# Designing a minibinder for the edge of a Streptomyces discoidin domain

The exposed edge of a beta sheet poses a double chemical problem: its backbone groups need hydrogen-bond partners to replace water, while the side chains alongside mix greasy, polar and charged surfaces. The edge in question belongs to a discoidin domain-containing protein from an unclassified Streptomyces.

Target sequence, possibly one domain of the protein: MDGDPDTAWTSPEPSKGTLTLDLGREQAVDRIRLAEDIRHGQQVESAVVEARTAEGWQHVATVGTIGASRILALPAVVTARQWRLRIVASRQAASIAGFELHRSRV

Starting minibinder, 84 residues: LRYVLKVTKNKDGTVNLTDTTYDKNGNFLRKMSMNMPMAHAKASGARAARAIVKSPRLRRRMRRLLRRVLEGDEDEIEEEVVEN

The predicted pose of the binder on its target:
């Protein structure tokens, strides 16, 4: 009952946003740092990180809350040129202060 | 580095903010963009700029472009910034 796909798909003003990054080259990533600007409160309740493949956007990670800083360690290296953070649910408008893609030196 | 900052008002009631970064030779380095509802952009312009660009100077420039799009009749504004 809580998922009305007709209503969810037709909203022209989602309370959420999408932050997209094109790195200019394929990048091997195994760690991601996310951050909100918490001066206006912690707003994100759910978000996904996605990477672009030939078949479209591939899910990489799901997070609940982000807060001032959240580090995600990926279970495997993901290599892609384009990445996005898609806010799935938030209390109010989210303010993302950081979306960083890293490879550990291992 | 050379930054091309762009703000676009879309027909669906959203606003897009973009920073396209090039090196000193003109080669593409990276592009970061954010899409959000216009109401969020009006309420949170300073915060939106922080996600796209990191330097205070670039953030001031992006906020100014956003204000011009939100308050003016222009659907799209682009500005090039060189930062050493």

All structures and outcomes here come from computation, not from measurement.

At the start, the binder's third strand pairs with the target's edge, Lys31, Ser33 and Asn35 making backbone hydrogen bonds to target Asp22, Thr20 and Thr18, respectively. Two binder helices meet nearby loops. Every change is in the binder, and each variant is compared with the working design, the best so far.

## F28D and M32N

What happens when two hydrophobic residues turn polar?

Prediction: The variant ranks far lower and has no reliably modelled position on the target. Loop residue Phe28 otherwise rests on target Asp22 and Gly24, and strand residue Met32 on target Leu19 and Leu21. Lost hydrophobic cover, or repulsion between Asp28 and target Asp22, could be responsible.

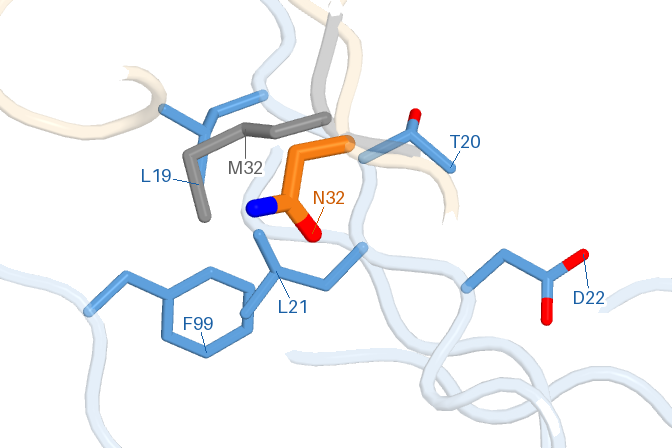
M32N near target Leu19 and Leu21, with the old side chain gray, the new one orange and target residues blue. The close-ups each come from a single predicted structure, whose polar contacts are dashed; the description keeps to bonds found in a majority of the models.

## R47L

What does leucine do in place of an arginine on the second helix?

Prediction: The change is harmless but brings no gain, and is not kept. The binder shifts, yet Leu47 lies against target His40 just as Arg47 does, suggesting that this contact needs no charge.

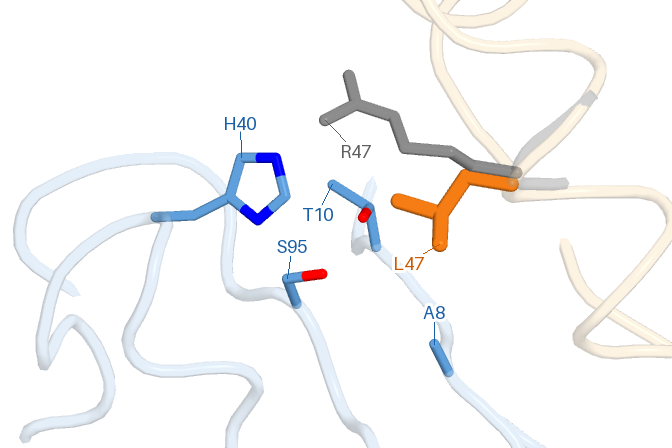
R47L near target His40 and Ser95, with the old binder laid onto the new pose.

## K31E and S33G

How does the pairing strand respond to a charge reversal and a glycine?

Prediction: The modelled interface deteriorates sharply, leaving no dependable pose. The original residues bond through their backbones to target Asp22 and Thr20. Glutamate may repel that aspartate, and glycine may loosen the strand.

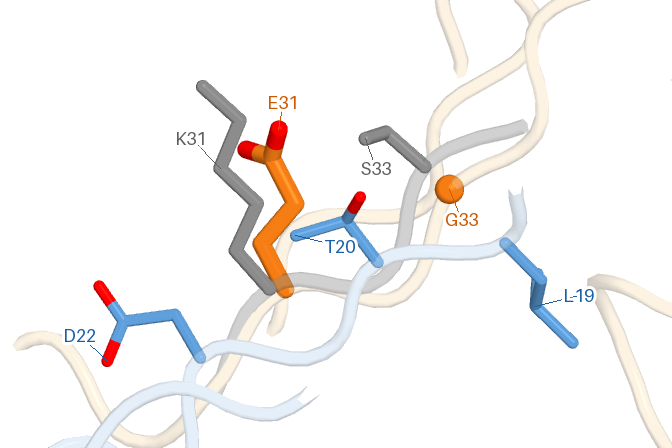
K31E and S33G near target Asp22 and Thr20, with the variant laid onto the earlier pose.

## N35H and R47S

What about histidine on the strand and serine on the helix?

Prediction: This pair ranks higher and enters the working design. His35 retains the backbone bond to target Thr18. Ser47 trades arginine's contact with target His40 for a close fit and a hydrogen bond to target Ser95. A short hydroxyl side chain plausibly suits this polar patch, though either change could supply the gain.

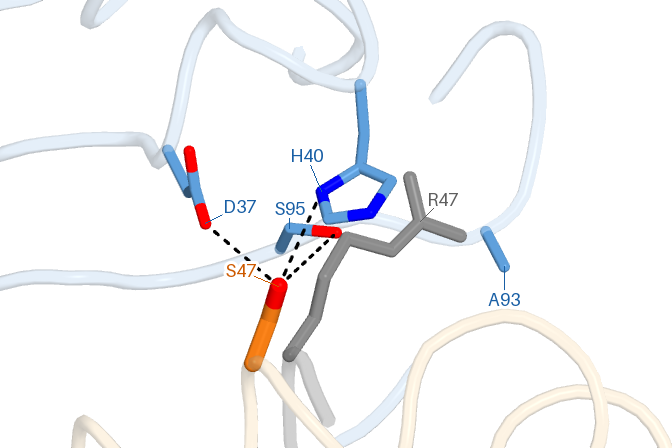
R47S among target Asp37, His40 and Ser95.

## F28H and K31G

How do a more polar ring and a glycine fare?

Prediction: Together they are harmful. His28 stays against target Asp22 and gains a hydrogen bond to target Arg81, but loses Phe28's contact with target Gly24. Gly31 keeps the backbone bond to target Asp22. The new bond apparently cannot offset poorer packing or a more flexible strand.

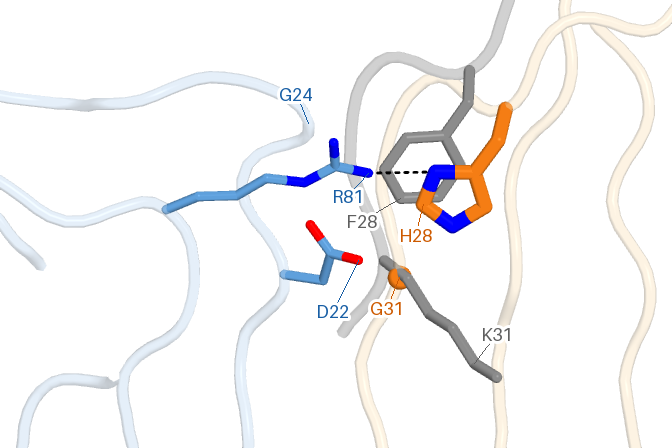
F28H and K31G near target Asp22, Gly24 and Arg81.

## L29Q and K31F

What if one strand residue turns polar and another aromatic?

Prediction: The variant ranks lower, and it docks differently. Gln29 exchanges leucine's faint contact with target Leu23 and Gly24 for a backbone bond to target Arg103. Phe31 leaves target Asp22, settles against target Leu21, Leu23 and Leu101, and bonds to the backbone of Leu101. The original strand pairing seems worth more than these greasy contacts.

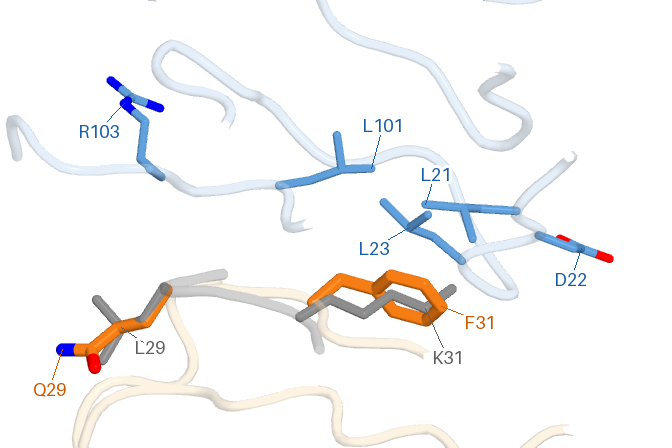
K31F and L29Q near target Leu21, Leu23, Leu101 and Arg103, with the old binder laid onto the new pose.

## L29P

What does proline do early in the pairing strand?

Prediction: It is very harmful. Like leucine, Pro29 only grazes the target, but the binder shifts and Phe28 loses contact with target Asp22. Proline's constrained backbone probably distorts the strand and the adjoining loop.

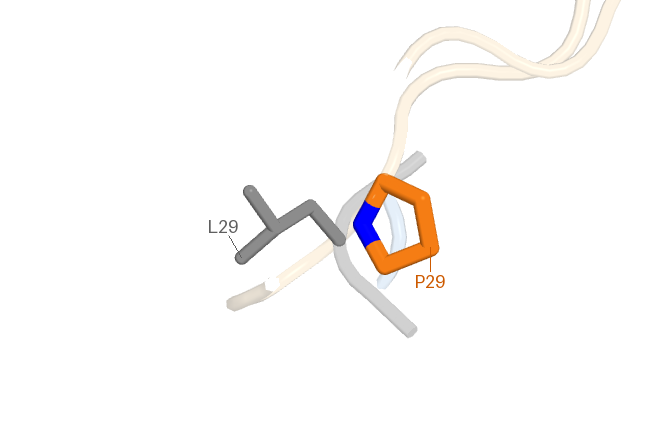
L29P, with no target residue near enough to be drawn.

## H35F and R50Y

What follows from aromatic replacements on both strand and helix?

Prediction: The variant ranks much lower. Phe35 preserves the backbone bond to target Thr18. Arg50 forms a salt bridge with target Asp37, despite lying near the positive target Arg39, whereas Tyr50 merely brushes target Arg39 and Ala97. Losing the salt bridge is the likelier cause, although it is not tested alone.

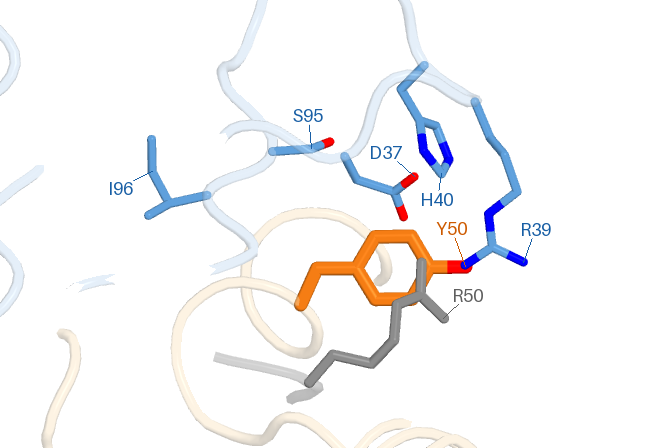
R50Y near target Asp37 and Arg39.

## R30M

How does methionine compare with arginine at this strand position?

Prediction: The modelled interface improves, and Met30 joins the working design. Arg30 hardly reaches target Asp22, while Met30 lies against target Leu23, a natural partner for a flexible nonpolar chain. Binder Pro37 also gains contact with target Lys16, though Ser47 loses its hydrogen bond to target Ser95.

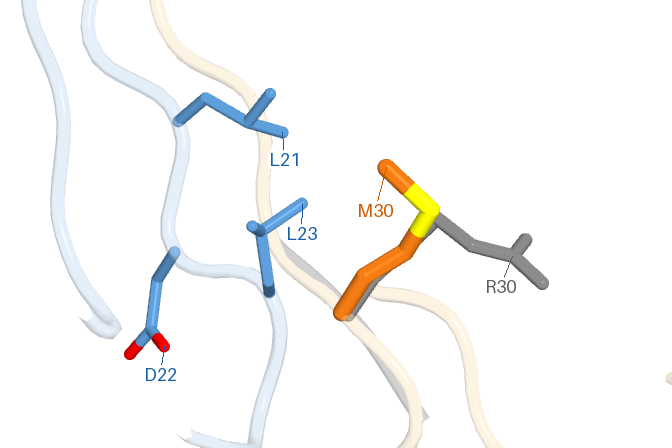
R30M beside target Leu21, Asp22 and Leu23.

## F28L and I52L

What do leucines do in the loop and the second helix?

Prediction: The pair is strongly harmful. Leu28 keeps Phe28's contact with target Gly24 but not with Asp22, and Leu52, like isoleucine, only skims target Leu19. Met30 and Pro37 also lose their contacts with target Leu23 and Lys16. The broad ring may help seat the strand, though the helix change could matter too.

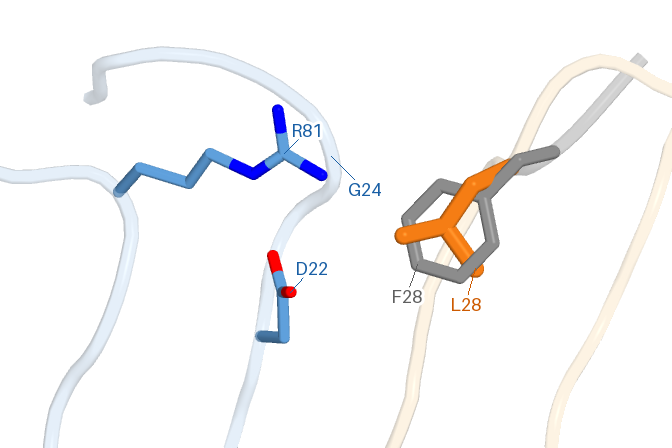
F28L near target Asp22, Gly24 and Arg81.

## G13E

What is the effect of glutamate in the binder's second strand?

Prediction: The ranking is essentially unchanged, so Gly13 stays. Neither residue touches the target consistently. Met30 loses contact with target Leu23 at no evident cost, so that contact may not fully explain the benefit of R30M.

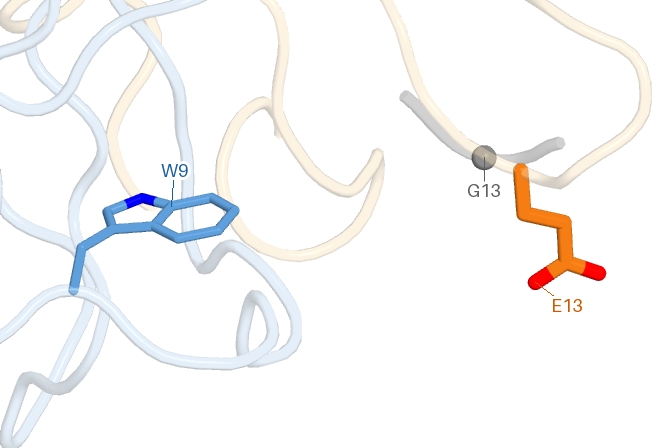
G13E with target Trp9.

## L29R and M32L

How do arginine and leucine fare along the pairing strand?

Prediction: The modelled interface deteriorates greatly. Local contacts do not explain why: Arg29 still grazes target Leu23 and Gly24, and Leu32 still covers target Leu19 and Leu21. The binder does shift, however. Met30 moves from target Leu23 to Leu21, while Pro37 and Ser47 pull away from target Lys16 and Ser95.

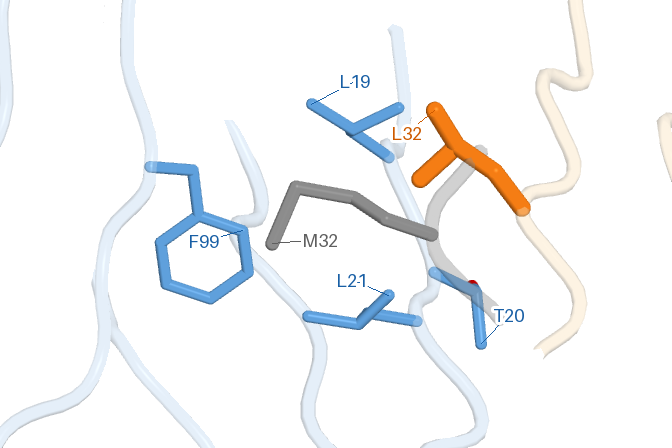
M32L near target Leu19, Leu21 and Phe99.

## S33R and S47Q

What if two serines give way to longer polar residues?

Prediction: This variant falls far lower in rank. Arg33 keeps the backbone bond to target Thr20. Gln47 touches target His40 and Ser95 but lacks the hydrogen bond to target Asp37 that Ser47 makes in the working design. Met30 slides from target Leu23 to Leu21, Met32 leaves Leu21, and Pro37 leaves target Lys16. Added bulk may unseat the strand, but size at 47 is a doubtful culprit, since arginine and leucine both fit in earlier designs.

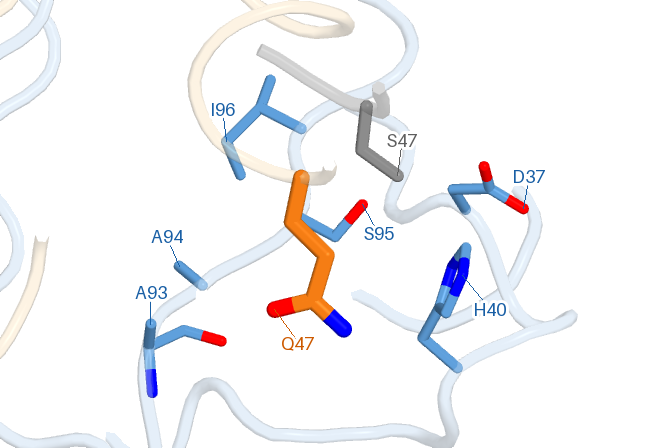
S47Q among target Asp37, His40 and Ser95.

## M36F

What does an aromatic ring do near the strand's end?

Prediction: The change is harmful. Met36 lightly touches target Lys16 and Gly17, and Phe36 only Gly17. Such faint contacts explain little, though the rigid ring may fit less readily than methionine.

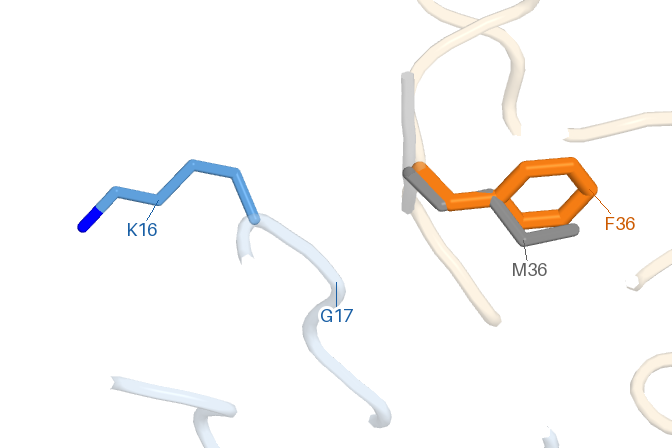
M36F near target Lys16 and Gly17.

## M32I and M34L

What happens when two strand methionines become branched residues?

Prediction: The variant ranks higher, and both changes are carried forward. Ile32 narrows its contact from target Leu19 and Leu21 to Leu21 alone, while Leu34 keeps Met34's contact with Leu19. Less flexible side chains may cost less to order against these leucines, and isoleucine favors strands, but the two contributions cannot be separated.

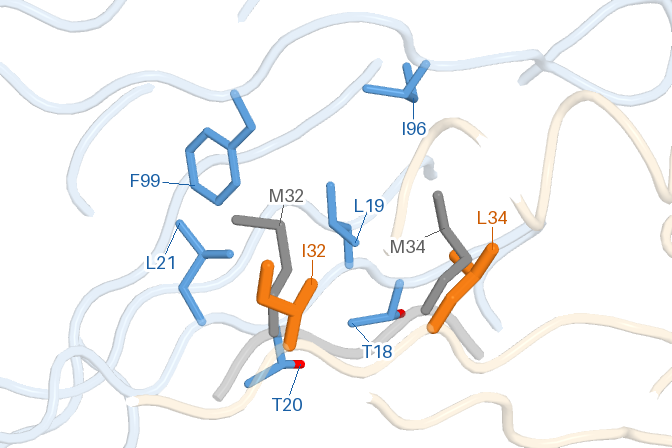
M32I and M34L facing target Leu19 and Leu21.

## S33T

What does an extra methyl group do in the middle of the strand?

Prediction: It is harmless, with no clear benefit, and Ser33 remains. Thr33 makes the same backbone bond to target Thr20, and binder Ala51 gains contact with target Ile96. There appears to be room here for a small branch.

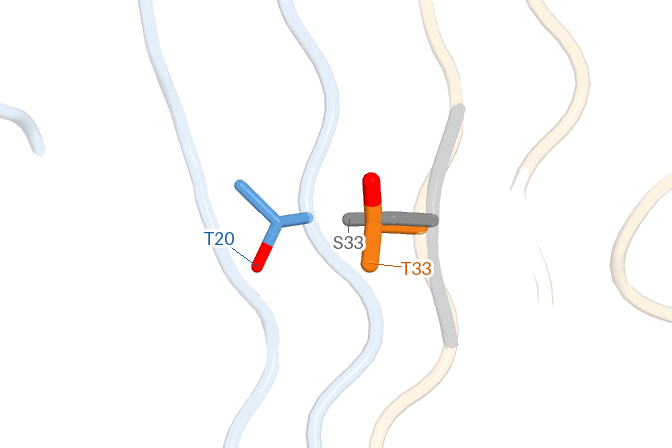
S33T opposite target Thr20.

## The resulting design

The best design carries R30M, M32I, M34L, N35H and R47S. It ranks far higher than the start, and its interface is predicted with confidence.

Final sequence: LRYVLKVTKNKDGTVNLTDTTYDKNGNFLMKISLHMPMAHAKASGASAARAIVKSPRLRRRMRRLLRRVLEGDEDEIEEEVVEN

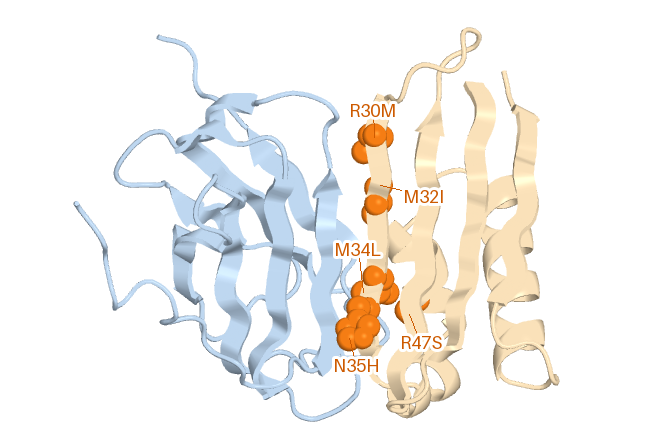
The whole final complex, with the target pale blue, the binder pale orange and side chains that differ from the start as orange spheres.

## What this target wants

The predictions favor a binder strand whose positions 31, 33 and 35 pair with the backbone of target Asp22, Thr20 and Thr18. Lysine, serine or threonine, and histidine serve there, respectively. Between them, nonpolar Met30, Ile32 and Leu34 cover target Leu23, Leu21 and Leu19. Phe28 lies over target Asp22 and Gly24 at one end, and binder Pro37 and His40 meet target Lys16 at the other.

On the second helix, the models favor a small hydroxyl residue at 47, whose hydrogen-bond partners vary among target Ser95, His40 and Asp37, and arginine at 50 for the salt bridge to target Asp37.

The clearest things to avoid are proline at 29 and phenylalanine at 36, each predicted to be harmful alone. Replacing Phe28, Lys31 or Arg50, or putting glycine in the pairing strand, also looks risky, although that evidence comes only from paired changes.